Q: What surface of the target does the binder cover?

A: The target is tetraacyldisaccharide 4'-kinase from Flavobacteriales. The three-helix minibinder covers a largely hydrophobic helical stretch near its N-terminus, along with neighbouring loops. Every structure and outcome here is computed, and none rests on a binding measurement.

Q: These are the starting sequences.

Target: MKWYNWILLPISLVYWIITSTRNLFFEIEIFKQNKFNIPIVGVGNITVGGTGKTPHSQYISELLQNNFKIAILSKGYGRRTKEFKYVNIDSNCDEVGDEPLQMKRNLPKEIVAVDHKRVNGVNKIMKEHPEINCIILDDAFQHRTVKIGFNILLCDYNNPIYNDWMLPVGLLRESKKGIKRADCVVISKCPENLTLEESNRIKKKLNFTKEVFFSKIIYDKIVSLNGNKTIEKSSLKKVLLVTGIANSSPIIEYLDKLNIQIKHLKYKDHFQYQKKDINKIIDNYKKENSEIIILTTEKDAQKMQEFEELSRFPVYYLKVSIDFIRNKDKFEEKIMKYVRAHS

Binder, the initial template: DDWKEIIKLLKKMLKLLFRIIKLAKKIKKRKKDGDDEDDKKKLKKDKKEIKKLLKKIKKTIKKALKDVKKIKDPPQKKYLIKILKQILEIL

Folding the sequences together gives this model.
């Protein structure tokens, strides 16, 4: 820890006091929560960084969509504006954000919207789409101005909240005591071989009185950039992997387990592709034999779709889903029970 | 010198916050104990005092923001500006 990090400790303490005071104001009803006559399921976290909110929100949407008319509302991180917008399949990332766009493309029949002011967003969706009978709020755990009826808190297995600190020293956006607002906790990004013994140790360290579930990332279909084709993983011997994410190691390990050779073009997290970068990708593809595809992440695919030059090449992305280590049926039943009871 | 005034304003902000927290804990205890109509009158009075204190905190934060922006030197001021803006947004 560098010497100037000691200056950050008092800042973390001030931030902790302020966020704890704000939470107290909601508890004593000085800050008002808006209640809505519609079931609202929240998916969020108390840390900055990726805990797997988008794949979990998609999972919950897929669970509910056969029985309910669903709208999904998020903040629209990374977009230029803050006002309400519906997300369309042909929206671009600057308008709506890459994760809301990914969600709309995976759930094309569902309403997906973005709004920095979640109360306004819920009101507009309900007014303009009265057929909607369930709203999923993505990344809204700190957004307490909306009364969330069933609140799911995600915690990253690799960055447990019980070992973390407040911003800016650590990653916590509020005190760990905020966990008490959750109706259940999902420990995300768990290893496939997570034992029951380790699960019980994590539950104990969380000091959480309600249920804790454990989920893992699964790699699903390999889908063409336009979504029209899939390709069998068993047919692949080598890929040109293109990533603009913080950690590509899990994808590389997954492909290695499938005995797929990798040539990797790695870009920084949140990379904004330009025409020159696309041409470089194409040039690297042309240097390889005809048995190769250009493989990217689902998130990066949202940005790459904006480049017509790629339509002539075999560009695919690896879809990400989640699955539960244990008690999948119990998790699903809890959500279904809540939504049925409040519809 | 400039930092002395900012530190003074931050101390004032913290004092006001602690007064608010003390009032909020009082309100929480009364709700748990389940007391009568007199508690409802005390609740309205305490909420009114908290709102008054919040207005004072907002004024103190805005003054601190103005003073921090005048400081030319250290890069640490951008951190303080960011946190003060976040506090104002939260409140």
């Amino acid at each position: 820890m560098k010497w100037y990090n000691w200056i950050l400790l008092p800042i973390s303490l001030v931030y902790w006091i302020i966020t704890s005071t704000r939470n107290l104001f909601f508890e004593i009803e000085i800050f008002k929560q808006n209640k809505f006559n519609i079931p609202i399921v929240g998916v969020g976290n108390i840390t900055v960084g990726g805990t797997g909110k988008t794949p979990h929100s998609q999972y919950i949407s897929e669970l509910l969509q056969n029985n309910f008319k669903i709208a999904i509302l998020s903040k629209g991180y990374g977009r230029r504006t803050k006002e309400f917008k519906y997300v369309n399949i042909d929206s671009n990332c600057d308008e709506v954000g890459d994760e809301p766009l990914q969600m709309k493309r995976n759930l094309p029949k569902e309403i997906v919207a973005v709004d920095h002011k979640r109360v306004n967003g819920v009101n507009k969706i309900m007014k303009e789409h009265p057929e909607i009978n369930c709203i999923i709020l993505d990344d809204a755990f700190q957004h307490r101005t909306v009364k969330i009826g069933f609140n799911i808190l995600l915690c990253d297995y690799n960055n447990p909240i019980y070992n973390d600190w407040m911003l800016p020293v650590g990653l916590l956006r509020e005190s760990k005591k905020g966990i008490k607002r959750a109706d259940c906790v999902v420990i995300s990004k768990c290893p496939e071989n997570l034992t029951l013994e380790e699960s019980n140790r994590i539950k104990k360290k969380l000091n959480f009185t309600k249920e804790v579930f454990f989920s893992k990332i699964i790699y699903d279909k390999i889908v063409s950039l336009n979504g029209n084709k899939t390709i069998e993983k068993s047919s692949l011997k080598k890929v040109l992997l293109v990533t603009g994410i913080a950690n590509s190691s899990p994808i590389i390990e997954y492909l290695d387990k499938l005995n797929i050779q990798i040539k990797h073009l790695k870009y920084k997290d949140h990379f904004q592709y330009q025409k020159k970068d696309i041409n470089k990708i194409i040039d690297n593809y042309k240097k390889e034999n005809s048995e190769i595809i250009i493989l990217t992440t689902e998130k990066d695919a949202q940005k790459m779709q904006e480049f017509e030059e790629l339509s002539r090449f075999p560009v695919y992305y690896l879809k990400v889903s989640i699955d539960f280590i244990r008690n999948k049926d119990k998790f699903e039943e809890k959500i279904m029970k809540y939504v049925r009871a409040h519809s | 010198d400039d930092w002395k005034e900012i530190i003074k304003l931050l101390k004032k902000m913290l004092k006001l916050l602690f007064r608010i927290i003390k009032l909020a804990k009082k309100i929480k205890k009364r709700k748990k104990d389940g007391d009568d109509e007199d508690d409802k009158k005390k609740l309205k009075k305490d909420k009114k005092e908290i709102k008054k204190l919040l207005k004072k905190i907002k004024k103190t934060i805005k003054k601190a923001l103005k003073d921090v922006k005048k400081i030319k030197d250290p890069p640490q001021k951008k951190y303080l500006i960011k946190i003060l803006k976040q506090i104002l947004e939260i409140l």

The first mutant changes binder lysine 31 to tyrosine and lysine 47 to arginine. What happens?

A: Lys31 forms a salt bridge with target Glu29, and Lys47 rests on target Ile30. The mutant is a poorer predicted binder, with no reliable pose. Losing the charge pair may contribute.

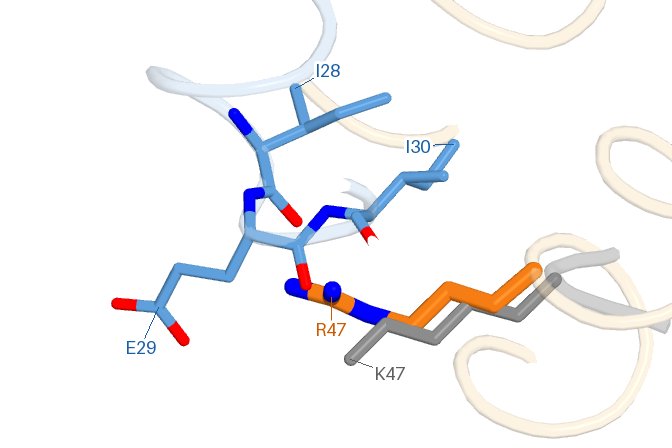
Lysine 47 to arginine, overlaid on the template's pose near target Ile28, Glu29 and Ile30, with the old side chain gray, the new orange and target residues blue. Throughout, dashed lines are the polar contacts of just the one model drawn; the text goes by what most predictions agree on, which may be fewer bonds.

Q: What about lysine 47 to phenylalanine with glutamate 89 to asparagine?

A: Lys47 meets target Ile30, while Glu89 grazes target His116. Predicted affinity is lower. The binder's placement is uncertain, so contacts cannot explain why.

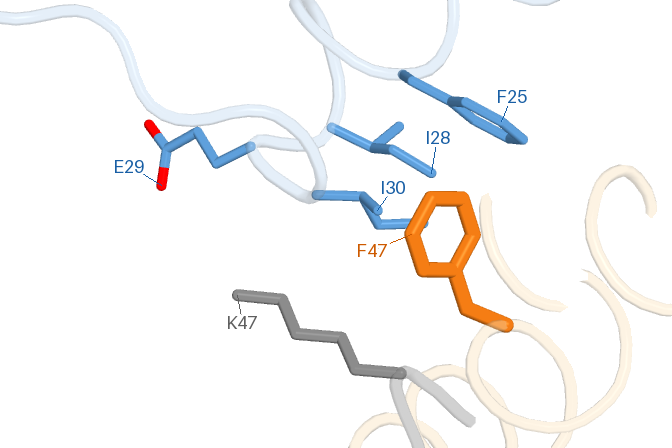
Lysine 47 to phenylalanine, overlaid on the template's pose near target Phe25 and Ile30.

Q: And lysine 31 to phenylalanine alone?

A: This replaces the partner of target Glu29 and is predicted to be deleterious. No dependable pose emerges, but the lysine's charged, hydrogen-bonding tip probably matters.

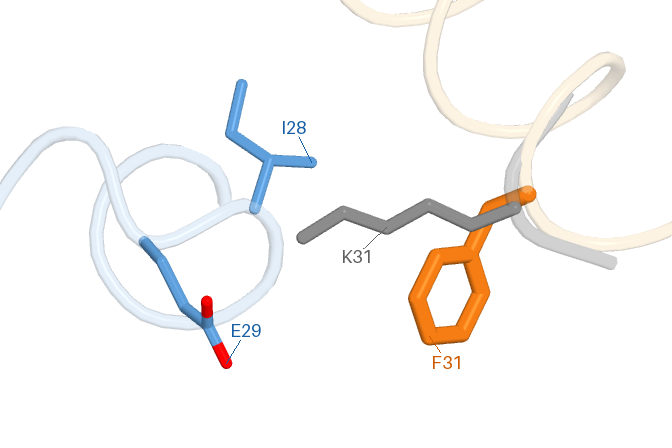
Lysine 31 to phenylalanine, overlaid on the template's pose near target Ile28 and Glu29.

Q: Isoleucine 27 to leucine, lysine 28 to arginine and isoleucine 90 to valine?

A: On the target, Ile27 contacts Ile28, Lys28 pairs with Glu27, and Ile90 lies against Ile18 and Arg22. Though conservative, the set is expected to reduce affinity. The pose is unresolved and the cause unclear.

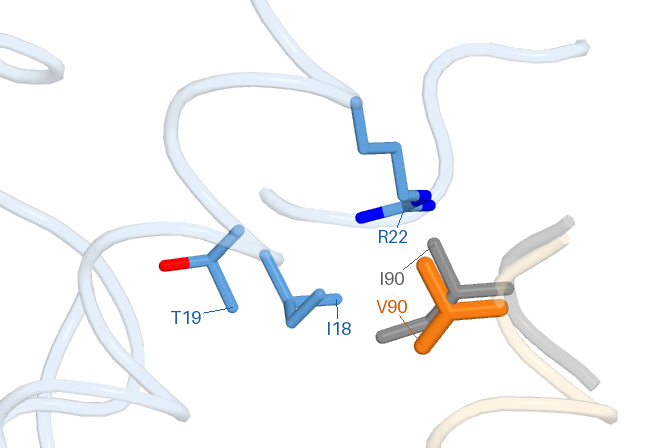
Isoleucine 90 to valine, overlaid on the template's pose near target Ile18 and Arg22.

Q: Leucine 91 to arginine?

A: This last binder residue only brushes target Phe31. The modelled interface deteriorates, leaving no trustworthy pose. A charge may be unwelcome beside such an apolar patch.

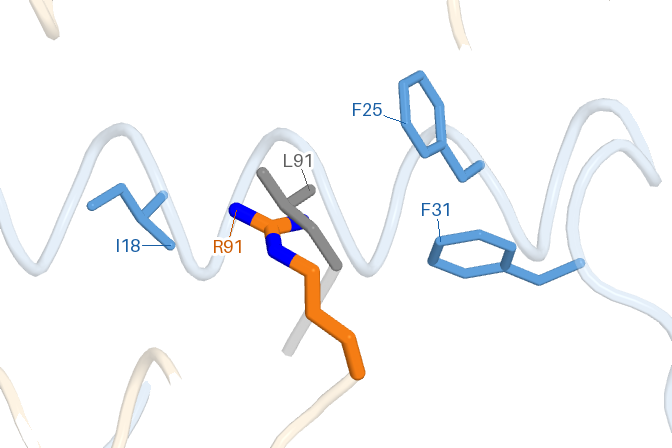
Leucine 91 to arginine, with target Ile18, Phe25 and Phe31.

Q: Isoleucine 27 to tyrosine, lysine 28 to phenylalanine and lysine 31 to tyrosine?

A: The originals engage target Ile28, Glu27 and Glu29, respectively. Predicted affinity is lower, and the docking uncertain. Giving up both salt bridges for bulky rings is a plausible cause.

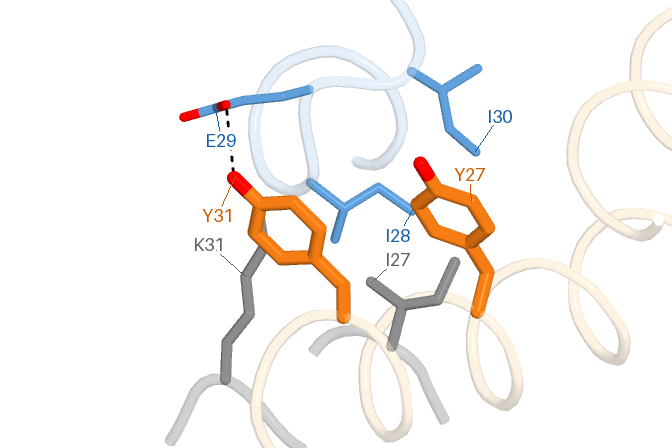
Isoleucine 27 to tyrosine and lysine 31 to tyrosine, with target Ile28, Glu29 and Ile30.

Q: Isoleucine 21 to valine with isoleucine 90 to valine?

A: Ile21 skims target Thr21 and Leu24; Ile90 sits on target Ile18 and Arg22. This is a poorer predicted binder, without a firm pose to show why.

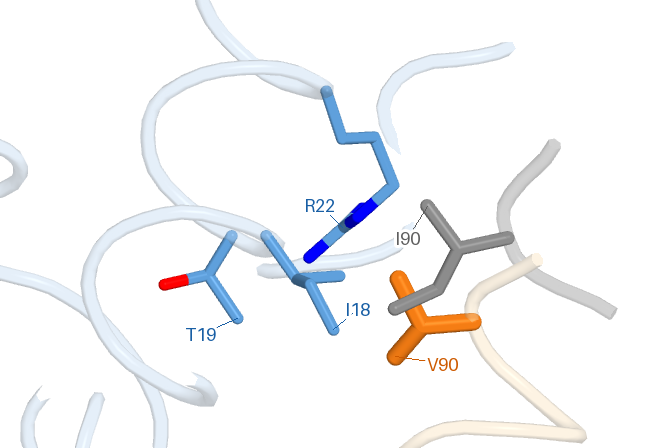
Isoleucine 90 to valine, with target Ile18, Thr19 and Arg22.

Q: Isoleucine 83 to valine?

A: Ile83, in the binder's third helix, touches target Ile11. The modelled interface improves, and this mutant becomes the template. Val83 keeps Ile11 and adds target Tyr15, Leu167 and Pro168, while binder Gln86 gains Tyr15. The smaller side chain may let the helix settle between the target's helix and loop.

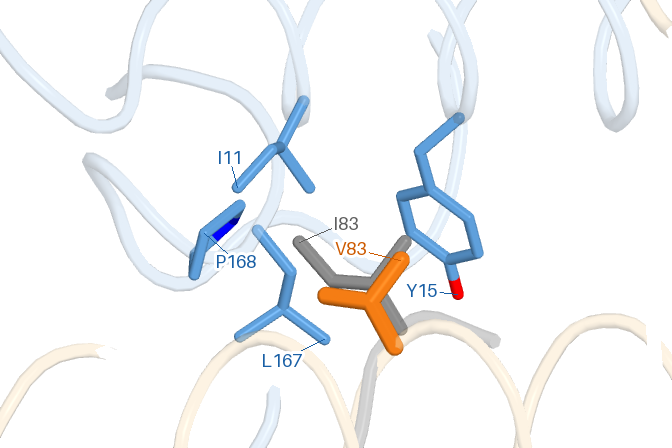
Isoleucine 83 to valine, with the old binder overlaid on the new pose near target Ile11, Tyr15, Leu167 and Pro168.

Q: Isoleucine 21 to serine?

A: Ile21 now lightly touches target Ile17 and Thr21. The mutation is predicted to be neutral, so the template stays. Serine holds no stable contact, and binder Gln86 loses its packing on target Tyr15. Position 21 seems peripheral.

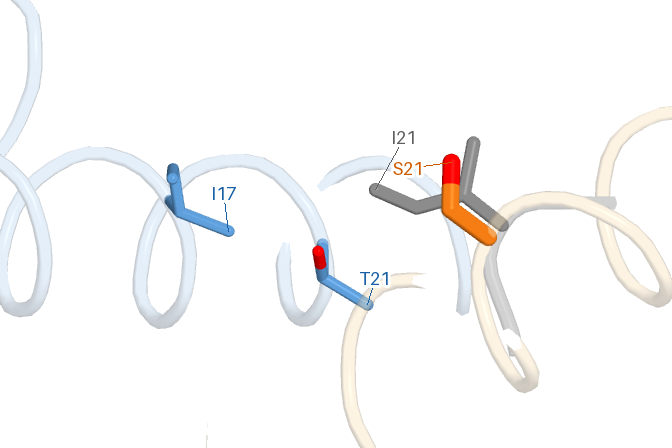
Isoleucine 21 to serine, with target Ile17 and Thr21.

Q: Leucine 14 to valine?

A: Leu14, in the first helix, leans on target Val14. Shortening it is expected to reduce affinity. Valine scarcely reaches that partner, and binder Ile50 and Gln86 lose packing on target Ile30 and Tyr15. The position probably needs a longer side chain.

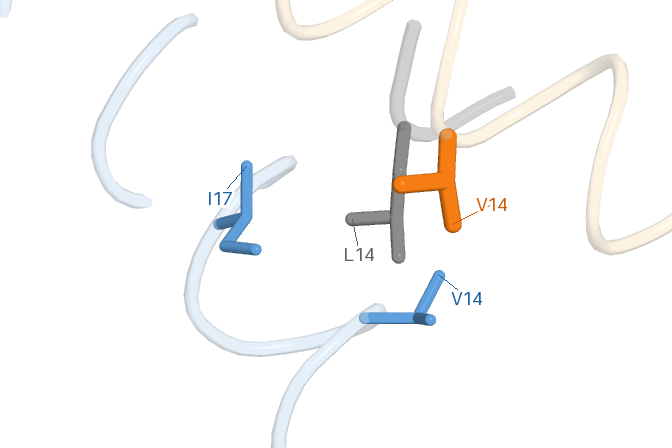
Leucine 14 to valine, with target Val14 and Ile17.

Q: Glutamine 76 to leucine?

A: Gln76 has only glancing contact with target Tyr4, Ile7 and Leu8. The mutant is a better predicted binder and is carried forward. Leucine packs against Tyr4, probably suiting this oily patch better than an amide. Binder Ile6, Ile7 and Leu10 gain contacts, while Ile50, Leu54 and Leu80 lose some.

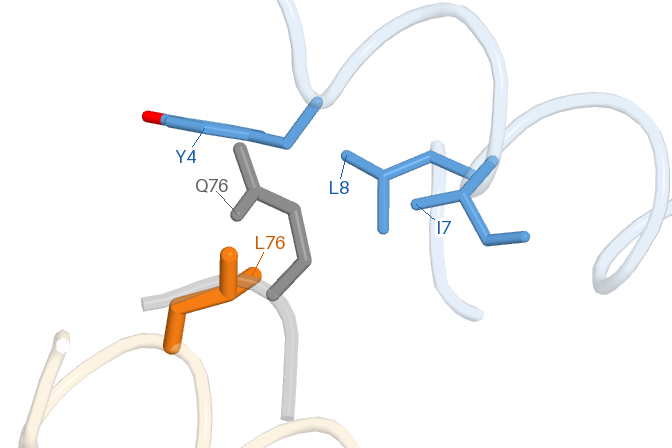
Glutamine 76 to leucine, with target Tyr4, Ile7 and Leu8.

Q: Leucine 14 to methionine with glutamine 86 to leucine?

A: Leu14 covers target Leu13 and Val14, and Gln86 hydrogen-bonds to target Tyr15. Predicted affinity is essentially unchanged, and neither mutation is kept. Met14 adds target Ile17, but Leu86 only grazes Tyr15, Val48 and Leu167, and binder Glu89 loses a hydrogen bond to target His116. Gains and losses may cancel.

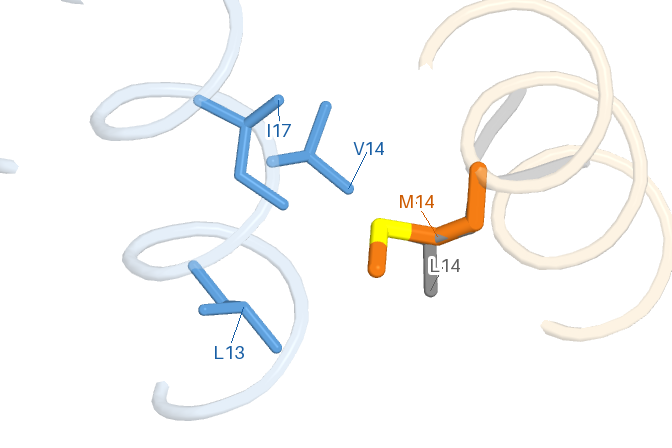
Leucine 14 to methionine, with target Leu13, Val14 and Ile17.

Q: Lysine 82 to methionine with isoleucine 87 to methionine?

A: Lys82 has no lasting target contact, while Ile87 sits against target Tyr15 and Ile18. The pair is expected to enhance affinity and joins the template. Met87 extends to target Val14 as well, and Met82 stays off the interface. Binder Leu10 and Met13 also gain target Val14. Fuller hydrophobic packing may explain it, though neither mutation is isolated.

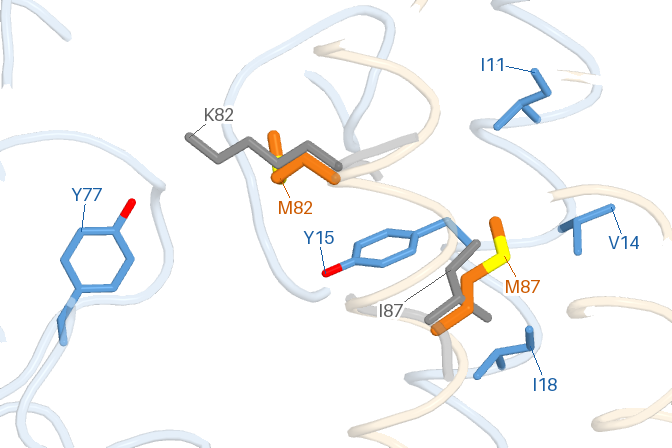
Isoleucine 87 to methionine and lysine 82 to methionine, with target Val14, Tyr15, Ile18 and Tyr77.

Q: Leucine 80 to isoleucine with glutamate 89 to glutamine?

A: Leu80 contacts target Pro168, and Glu89 now forms a salt bridge with target Lys75. The modelled interface is about as good as before, so the template stands. Ile80 shifts to target Leu8 and Ile11, Gln89 disengages, and binder Tyr79 loses hydrogen bonds to the backbone of target Pro168 and Gly170. New packing, including on target Trp6, may compensate.

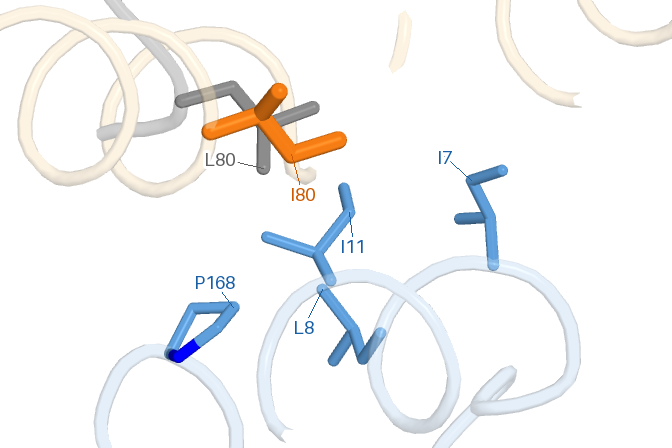
Leucine 80 to isoleucine, with target Ile7, Leu8, Ile11 and Pro168.

Q: Isoleucine 27 to valine, glutamine 86 to methionine and isoleucine 90 to asparagine?

A: On the target, Ile27 touches Ile28 and Ile30, and Gln86 hydrogen-bonds to Tyr15. Ile90 contacts Tyr15, Ile18 and Arg22, with a backbone hydrogen bond to Arg22. The combination is predicted to be beneficial and becomes the template. Val27 retains only Ile30 and Asn90 only Arg22, but Met86 spans Tyr15, Val48, Leu167 and Arg173. Flexible methionine may fill a recess that branched leucine only skims, although credit cannot be divided among the mutations.

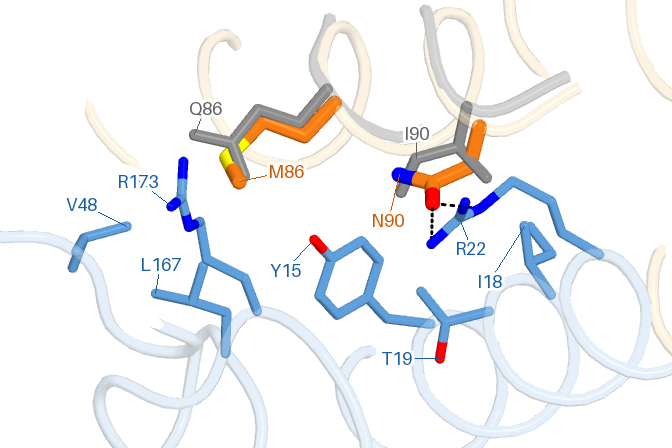
Isoleucine 90 to asparagine and glutamine 86 to methionine, with target Tyr15, Arg22, Val48, Leu167 and Arg173.

Q: Isoleucine 61 to valine, asparagine 90 to threonine and leucine 91 to histidine?

A: Ile61 brushes target Ile18, Leu91 now packs against it, and Asn90 meets target Arg22. Predicted affinity is lower. Thr90 keeps Arg22, but Val61 and His91 make no persistent contact, so uncovering Ile18 may be the cost.

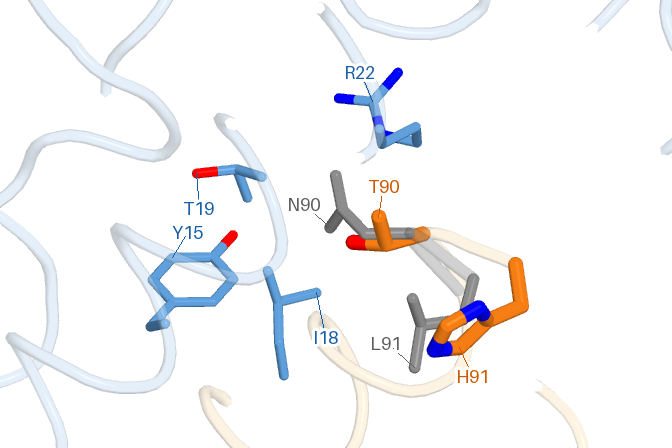
Asparagine 90 to threonine and leucine 91 to histidine, with target Tyr15, Ile18, Thr19 and Arg22.

Q: Which design comes out best?

A: The last template, carrying Val27, Leu76, Met82, Val83, Met86, Met87 and Asn90. It is a far better predicted binder than the start, with a confidently modelled interface.

Its sequence: DDWKEIIKLLKKMLKLLFRIIKLAKKVKKRKKDGDDEDDKKKLKKDKKEIKKLLKKIKKTIKKALKDVKKIKDPPLKKYLIMVLKMMLENL

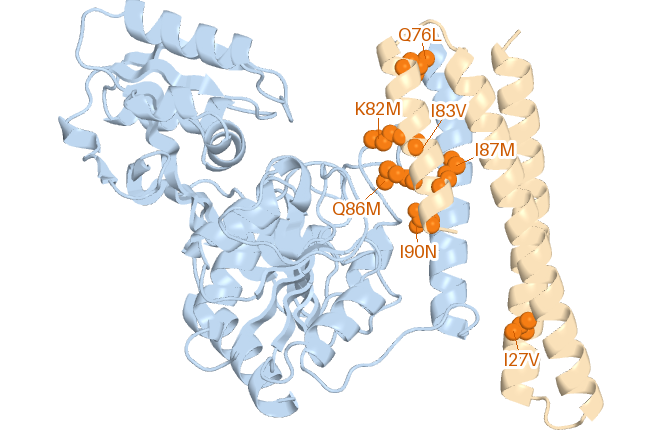
The final complex, with the target pale blue, the binder pale orange and side chains that differ from the start as orange spheres.

Q: What does this target want from a binder?

A: The predictions favor hydrophobic cover along the target's helical stretch. Binder Leu10, Met13, Leu14 and Leu17 cover target Ile11 through Ile18, while binder Ile20, Ala24, Ile50 and Leu54 surround target Phe25. On the third helix, they favor leucine at 76 against target Tyr4, and compact valine at 83 beside Tyr79 against target Leu167 and Pro168. Methionines at 86 and 87 fit around target Tyr15, though each arrives with other mutations.

They also favor keeping Lys31, which finally hydrogen-bonds to the backbone of target Ile28, and an apolar residue at 91. They argue against an aromatic ring at 31, valine at 14 and arginine at 91.